The nanobody covers a patch on a transposase family protein from an unclassified Veillonella, made up of several strands and two neighbouring helical segments near the N-terminus. Every structure here is predicted, and each effect reflects a model's rating of the interface rather than a measurement.

Target: MSTLNYIGKLLGIKAEYIKNMRETDSEHLLYVEVPARPHTCPHCHAKTTRIKGYTNRTIRHTTANEKPIRLLYRQRRYVCSCGRTFNEKTEFSSRYLRTT

Starting nanobody: QVQLQESGGGLVQAGGSLRLSCAVSGSISRIIAMDWYRQAPGKQRELVASLFSFGLTAYADSVKGRFTITRDNAKNTVYLQMNSLKPEDTAVYYCHARVARDGDPFDSDDYWGQGTQVTVSS

In silico complex, binder last:
């Protein structure tokens, strides 16, 4: 099983979410963004597709046999017609994501 | 500007093999991934395999162990070797490229081939 397939299975990151990849001497950088989709506002329960902004988050993953992979996740932030904002629902484990 | 042309599709019996080819031309230096998608009638197009510019690969669970994506850099051609074919693999297969834009690393363009039909008979 490749490291990318393992990370996808463990973290729920689909290959189609990868928008770009770069390589440095020490790591692979994966630029990840989930496609925009309607979200239900957690405050008023209306649906919204309006994007307020983005938050960049990182996760580093290392295997014994491969160059480390760092995931750079751009998370959308939505705004509801009620005026409240909220982060897109992620299918990833948020405990491994950090704001940069 | 990337142009993609698939070939190698056809009719094959279950258990058989096919190799699809995708010839790549144009501004190829900024391609970050080459993908194969497939679409069966009445279904959504699905990602089958990906090959990233530094050699990492990903496969749909339904094809793992049976399909292999490879690249011949001298010929600018990407291949999908399909072994142990099943009737449910019947679909139009599309070559796809993800191309980086300058500036924002989260911006990329999508380029699609016209597709090649694969039909697997029982």
């Amino acid at each position: 099983m490749s490291t990318l397939n393992y990370i996808g299975k463990l973290l729920g990151i689909k290959a189609e979410y990868i928008k770009n990849m770069r390589e440095t001497d020490s790591e692979h950088l994966l630029y990840v963004e989930v496609p925009a989709r309607p979200h239900t506002c957690p405050h008023c329960h209306a649906k919204t597709t309006r994007i307020k902004g983005y938050t960049n988050r990182t996760i580093r993953h290392t295997t014994a046999n491969e160059k480390p992979i760092r995931l750079l996740y751009r998370q959308r932030r939505y705004v509801c017609s009620c005026g409240r904002t909220f982060n897109e629902k992620t299918e990833f484990s948020s405990r491994y994501l950090r704001t940069t | 500007q990337v142009q993609l042309q698939e070939s190698g599709g056809g009719l094959v019996q279950a258990g058989g093999s096919l190799r699809l080819s995708c010839a790549v031309s144009g501004s190829i230096s900024r391609i970050i991934a080459m993908d194969w998608y497939r679409q069966a009638p009445g279904k959504q197009r699905e990602l089958v395999a990906s090959l990233f510019s530094f050699g990492l690969t990903a496969y749909a669970d339904s094809v793992k162990g049976r399909f292999t994506i490879t690249r011949d850099n001298a010929k600018n051609t990407v291949y999908l070797q399909m072994n142990s074919l099943k009737p449910e693999d019947t679909a139009v297969y599309y070559c796809h490229a993800r191309v980086a834009r300058d500036g924002d690393p989260f911006d990329s363009d999508d380029y699609w081939g016209q597709g090649t039909q694969v039909t697997v008979s029982s």

Residues are numbered sequentially along each chain, not by an antibody scheme. At the start, the binder's CDR2 lies against target Leu4, Ile18 and Met21, while CDR3 follows the strand at Lys19 and Asn20 and reaches across to Tyr31 and Arg74. Binder Ile32 in CDR1 touches target Asn20, and framework Leu47 touches target Glu16. Each step is made on, and compared with, the best design so far, called the working design.

### Step 1: F54Q

Phe54 in CDR2 rests against target Met21, Glu23 and His28. With glutamine there, predicted affinity is higher, and F54Q enters the working design. Gln54 still touches Met21 and adds a hydrogen bond to its backbone, while binder Phe52 gains contact with target Asn20. An amide may suit this strand because it can pair with an exposed backbone group, which a phenyl ring cannot.

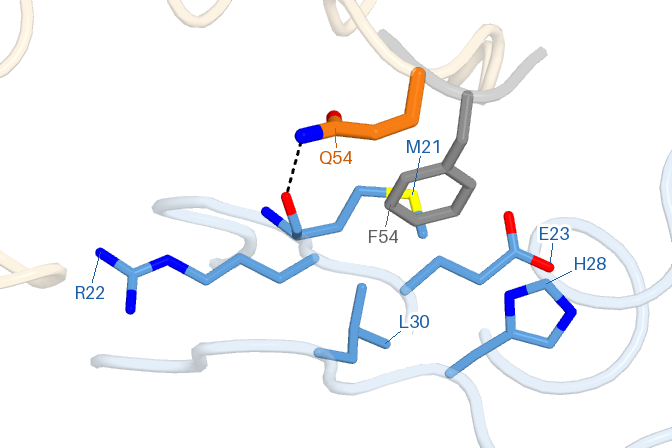
F54Q, with the old side chain in gray, the new one in orange, and target residues including Met21, Glu23 and His28 in blue. Only one of the repeated predictions is pictured each time, with dashes for its possible hydrogen bonds; a bond that most other predictions lack is treated as absent in the text.

### Step 2: P105L

In CDR3, Pro105 leans on target Tyr31 and makes a backbone hydrogen bond to Asn20. The leucine variant is inferior by the score, so proline stays. Leucine keeps both contacts, but binder Asp104 loses its salt bridge to target Arg74, and binder Phe106 loses touch with target Glu33. The proline ring probably helps position its neighbours.

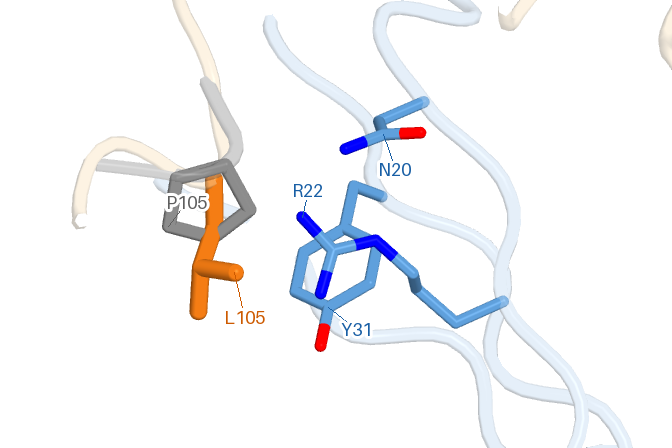
P105L beside target Asn20, Arg22 and Tyr31.

### Step 3: F106I

Phe106, next along CDR3, lies among target Lys19, Tyr31, Val32, Glu33 and Arg74. Predicted affinity decreases sharply with isoleucine, which is dropped. The model can no longer place the binder reliably. A short, branched side chain presumably cannot cover the surface that the flat ring spans.

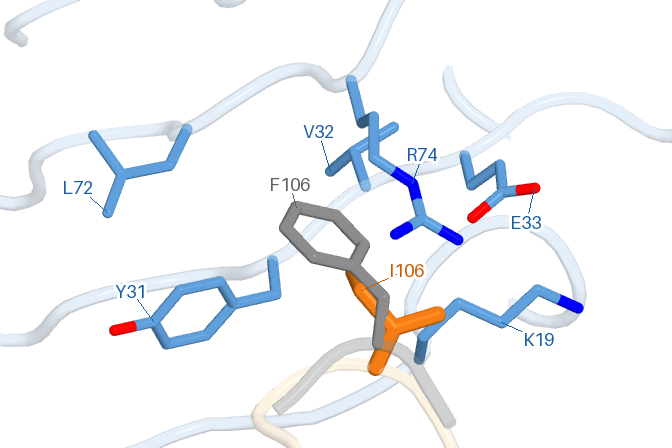
F106I with target Tyr31, Val32, Leu72 and Arg74.

### Step 4: R98P

Arg98 of CDR3 hydrogen bonds to the backbone of target Ile18 and Lys19. By the model, the proline variant is less likely to bind, and arginine remains. Pro98 makes no consistent target contact, binder Phe52 loses target Asn20, and binder Lys64 comes near the similarly charged target Lys9. The likeliest cost is the lost hydrogen bonding, since proline has neither arginine's reach nor its donors.

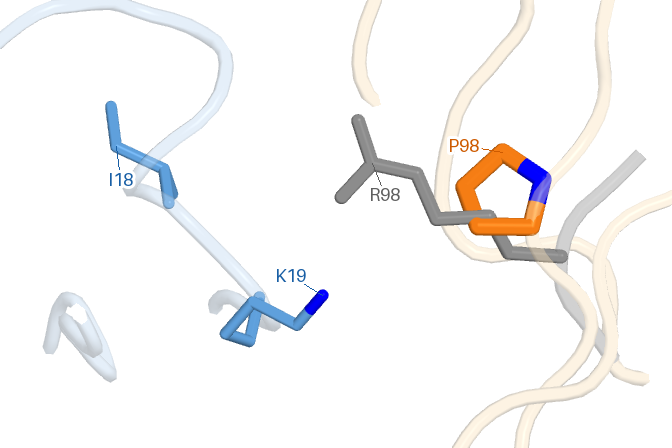
R98P next to target Ile18 and Lys19.

### Step 5: P105K

Lysine now replaces the proline that meets target Asn20 and Tyr31. Predicted affinity is lower, leaving the working design unchanged. Lys105 preserves those contacts and also touches target Arg22, bringing two positive charges together. Repulsion may contribute, but binder Asp104 and Phe106 lose the same contacts as with leucine, which suggests loop shape as the shared cause.

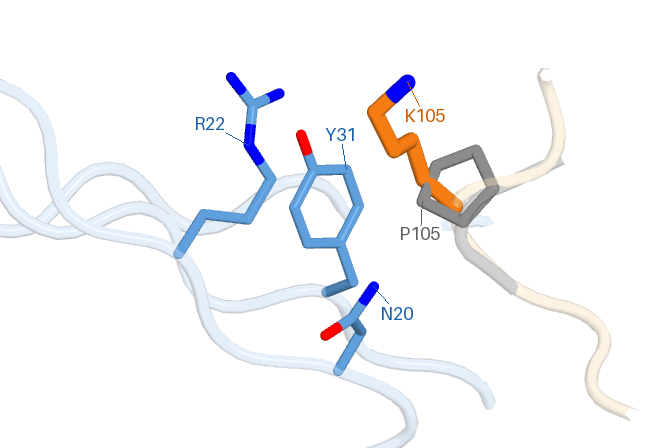
P105K alongside target Asn20, Arg22 and Tyr31.

### Step 6: F106D

This substitution puts aspartate in place of the ring lying against target Tyr31, Val32 and Arg74. The variant is far inferior by the score and is set aside. No dependable binding mode emerges. Although Lys19 and Arg74 on the target offer positive charge nearby, a small carboxylate apparently cannot make up for the ring's broad packing.

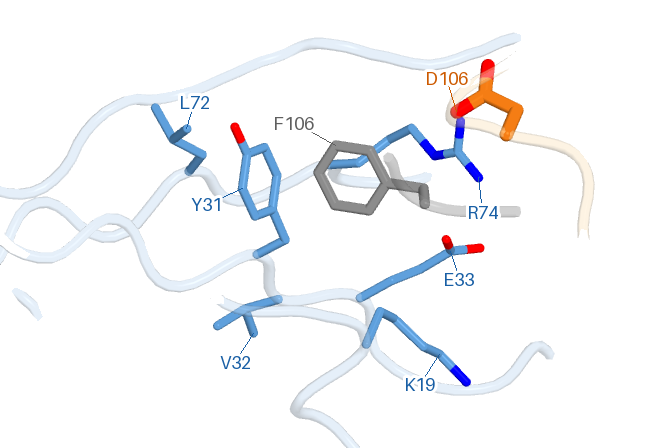
F106D laid onto the earlier design's pose, with target Lys19, Tyr31 and Arg74.

### Step 7: F52Q+L56I

Both positions are in CDR2: Phe52 touches target Ile18, Asn20 and Met21, and Leu56 touches Leu4 and Met21. Together the substitutions give much lower predicted affinity, and neither is kept. The binder's placement becomes uncertain. Putting a polar amide against a largely hydrophobic patch is a plausible cause, but this step cannot separate the two changes.

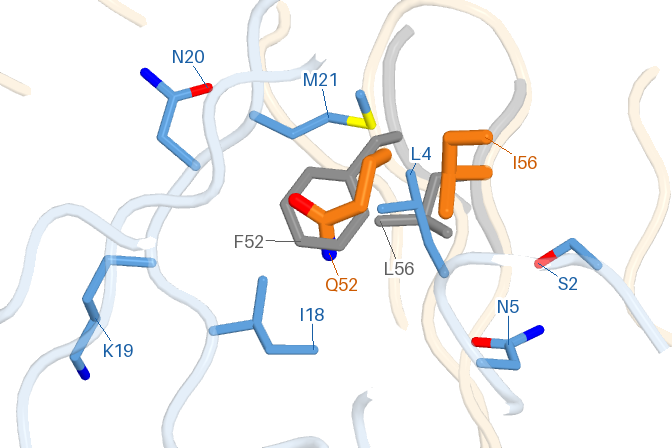
F52Q+L56I laid onto the earlier design's pose, near target Leu4, Ile18 and Met21.

### Step 8: L56R+Y59D

Leu56 sits on target Leu4 and Met21, while Tyr59, further along CDR2, only grazes Ala15. Predicted affinity increases, and both substitutions join the working design. Arg56 retains leucine's contacts and adds a hydrogen bond to target His28 and a salt bridge to Glu66. Asp59 hydrogen bonds to target Asn5 through both backbone and side chain. Elsewhere, binder Phe106 trades target Glu33 for Leu72.

Arginine's hydrocarbon stem seems to stand in for leucine while its tip reaches polar partners, and aspartate suits an asparagine amide. Either or both could account for the gain.

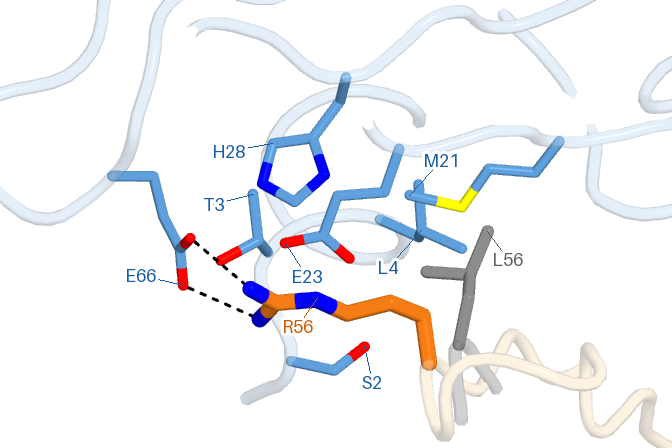
L56R among target Leu4, Met21, His28 and Glu66.

### Step 9: F106Y

Phe106 now contacts target Lys19, Tyr31, Val32, Leu72 and Arg74, and tyrosine adds a hydroxyl to its ring. Predicted affinity is essentially unchanged, so the working design keeps phenylalanine. Tyr106 holds all those contacts except Lys19 and hydrogen bonds to the Leu72 backbone. Taken with isoleucine and aspartate, this suggests that the aromatic ring is what counts. The new bond may only repay the cost of taking the hydroxyl out of water.

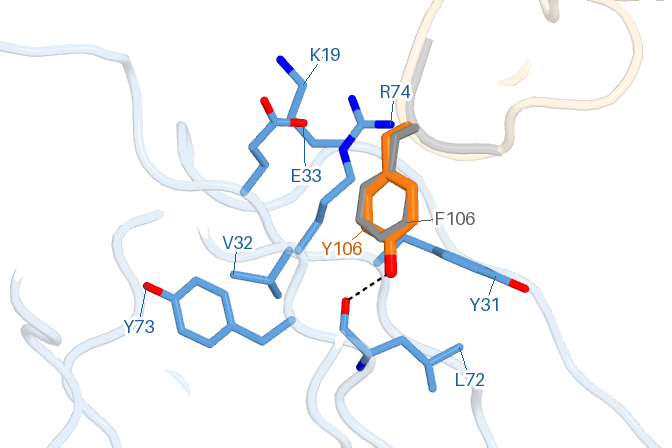
F106Y with target Tyr31, Val32, Leu72 and Arg74.

### Step 10: A58Q

Ala58 in CDR2 touches Leu4 and Ala15, both in helical parts of the target. Glutamine is superior by the score and is carried forward. It keeps both contacts and adds a hydrogen bond to the Ala15 backbone. As at position 54, an amide that reaches the target's main chain probably explains the gain. It comes despite two new like-charge approaches, binder Arg56 near target Lys67 and binder Asp107 near target Glu33.

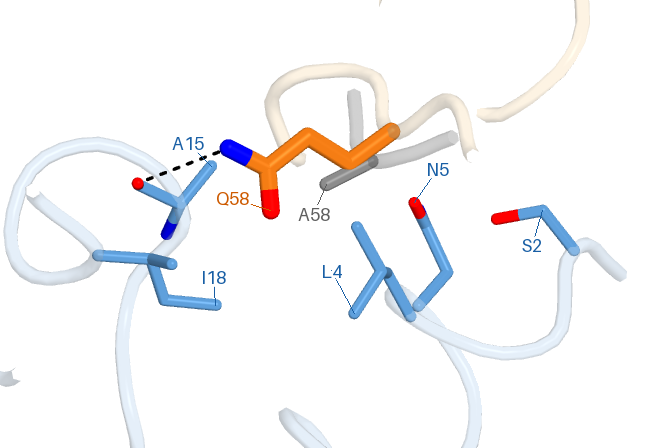
A58Q near target Leu4, Asn5 and Ala15.

### Step 11: Q54W+R56V

Gln54 bonds to the backbone of target Met21. In the current model, Arg56 lies along target Thr3, Leu4 and Met21, with a hydrogen bond to Thr3 and a salt bridge to Glu23. The double variant is much less likely to bind, by the model, and is discarded.

The binder shifts: Trp54 meets target Ile18, Met21 and Leu30, Val56 meets Asn5, and binder Phe52 leaves target Leu4, Asn20 and Met21. Added bulk at 54 and lost reach at 56 could each disturb the fit, and their effects cannot be told apart.

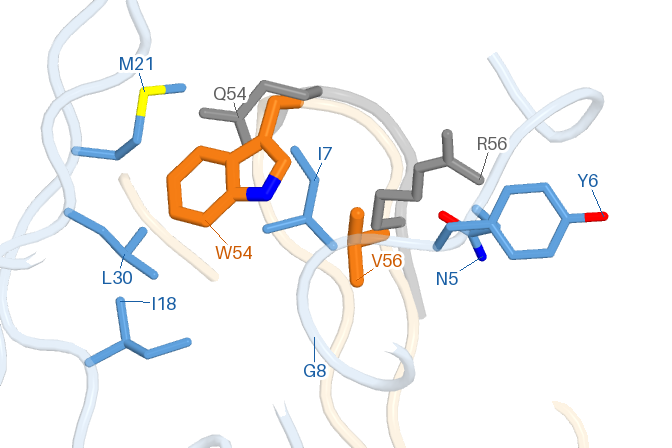
Q54W+R56V with the old binder laid onto the new pose, showing target Asn5, Ile18, Met21 and Leu30.

### Step 12: P105V

Valine takes the place of the CDR3 proline beside target Asn20 and Tyr31. A large decrease in predicted affinity follows, and Pro105 is retained. The model finds no convincing arrangement for the complex. All three replacements remove proline's backbone constraint, and valine's branching close to the main chain may be especially awkward for this loop.

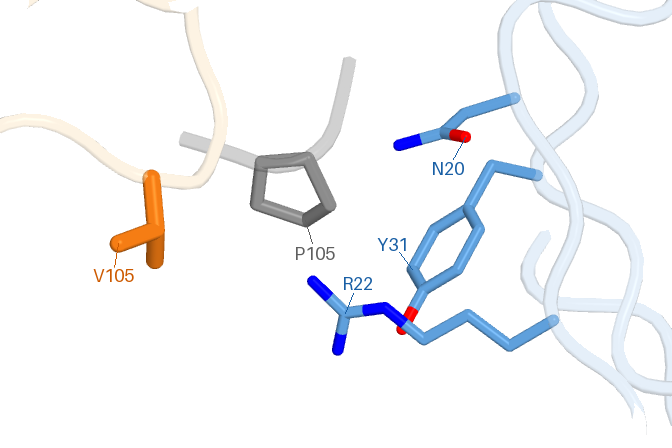
P105V laid onto the earlier design's pose, with target Asn20, Arg22 and Tyr31.

### Step 13: F52L

Phe52, here changed alone, contacts target Leu4, Ile18, Asn20 and Met21. Leucine is far inferior by the score and is not adopted. In a shifted pose, Leu52 touches target Ala15, Ile18 and Met21, and the hydrogen bonds from binder Gln54 to target Met21 and binder Arg56 to target Thr3 disappear. Hydrophobicity alone seems insufficient: the ring's size and shape may seat the rest of CDR2.

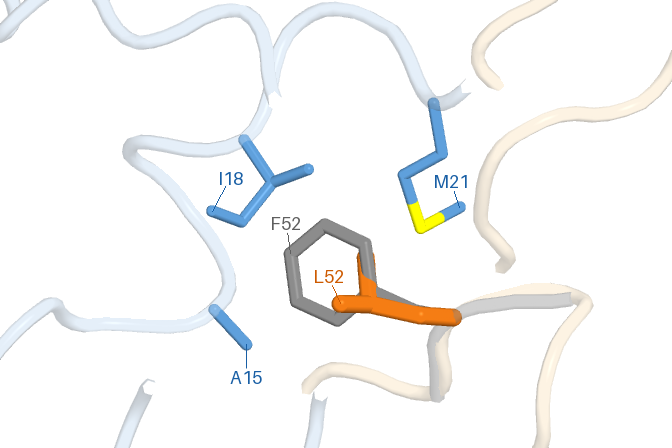
F52L with the old binder laid onto the new pose, beside target Ala15, Ile18 and Met21.

### Step 14: D59F+D107Q

Asp59 hydrogen bonds to target Asn5, while Asp107 in CDR3 forms a salt bridge with target Arg74 and sits near Glu33. Predicted affinity is much lower for the pair, so both aspartates stay. The resulting pose is too uncertain to read contacts from. Any relief of repulsion from Glu33 is apparently outweighed, though the loss cannot be assigned to either position.

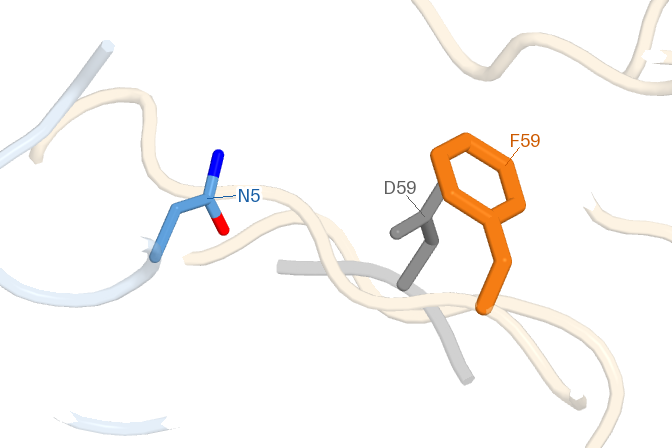
D59F beside target Asn5.

### Step 15: D59S+D107H

The same aspartates, partners of target Asn5 and Arg74, become serine and histidine. The model rates this variant far less likely to bind, and the working design stands. Again it yields no trustworthy placement. Both replacements can form hydrogen bonds, so one or both sites may need a carboxylate's charge or geometry rather than polarity alone.

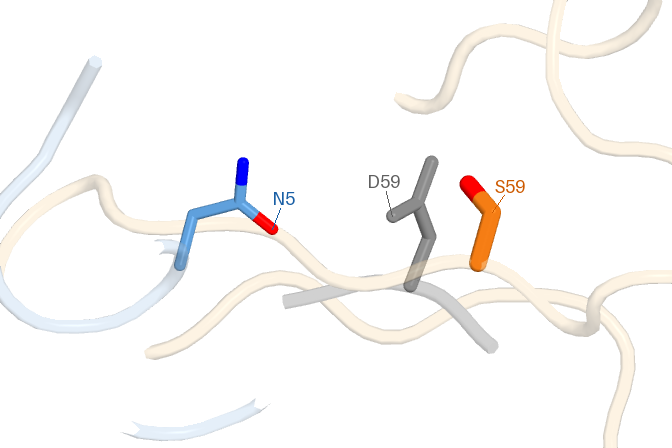
D59S with target Asn5.

### Step 16: D59Y

This substitution restores the starting tyrosine in place of the aspartate bonded to target Asn5. Predicted affinity decreases steeply, and Asp59 is kept. Tyr59 holds the backbone hydrogen bond to Asn5, but the side-chain bond is gone and the binder shifts. This isolates Asp59 as important in the working design, probably through that bond. Earlier designs accommodate tyrosine, so the size of the penalty may depend on the neighbouring Arg56 and Gln58.

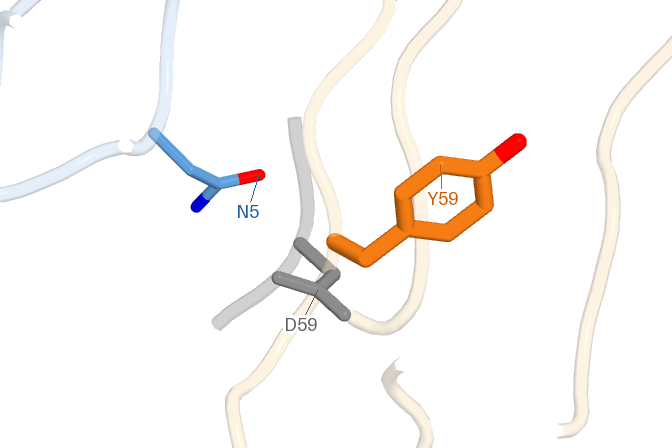
D59Y next to target Asn5.

### Step 17: F52E

Glutamate replaces the CDR2 ring that covers target Leu4, Ile18, Asn20 and Met21. Predicted affinity is far lower, and Phe52 remains. The model cannot settle on a binding position. Like leucine, glutamate lacks the ring, and it would probably pay a further price for burying a charge against nonpolar side chains.

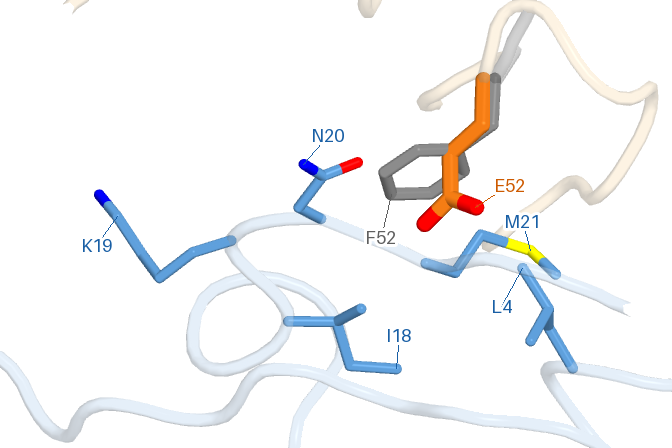
F52E laid onto the earlier design's pose, among target Leu4, Ile18, Asn20 and Met21.

### The final design and what the target favors

The best design is the one from step 10, carrying F54Q+L56R+A58Q+Y59D, all in CDR2. Its predicted affinity is far higher than that of the starting nanobody, and its interface is modelled with confidence.

Final nanobody: QVQLQESGGGLVQAGGSLRLSCAVSGSISRIIAMDWYRQAPGKQRELVASLFSQGRTQDADSVKGRFTITRDNAKNTVYLQMNSLKPEDTAVYYCHARVARDGDPFDSDDYWGQGTQVTVSS

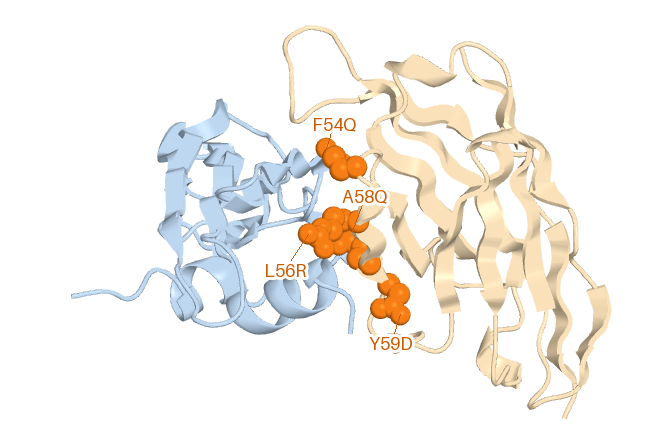
The whole final complex, with the target in pale blue, the binder in pale orange, and side chains that differ from the start as orange spheres.

The predictions favor two aromatic anchors on the binder: phenylalanine at 52 against target Leu4, Ile18 and Met21, and phenylalanine or tyrosine at 106 against target Tyr31, Val32, Leu72 and Arg74. Proline is preferred at 105, probably to shape CDR3.

Around those anchors, the model favors polar side chains that reach the target's backbone: Gln54 to Met21, Gln58 to Ala15, and Arg98 to Ile18 and Lys19. It also prefers aspartate at 59, facing target Asn5. Binder Arg56, which combines packing with a salt bridge, and Asp107, paired with target Arg74, are reasonable to keep, though neither position is ever changed alone.

The changes to avoid, by these predictions, are replacing either ring with an aliphatic or acidic side chain, giving up Pro105, putting proline at 98, and trading CDR2's hydrogen-bonding side chains for more hydrophobic ones.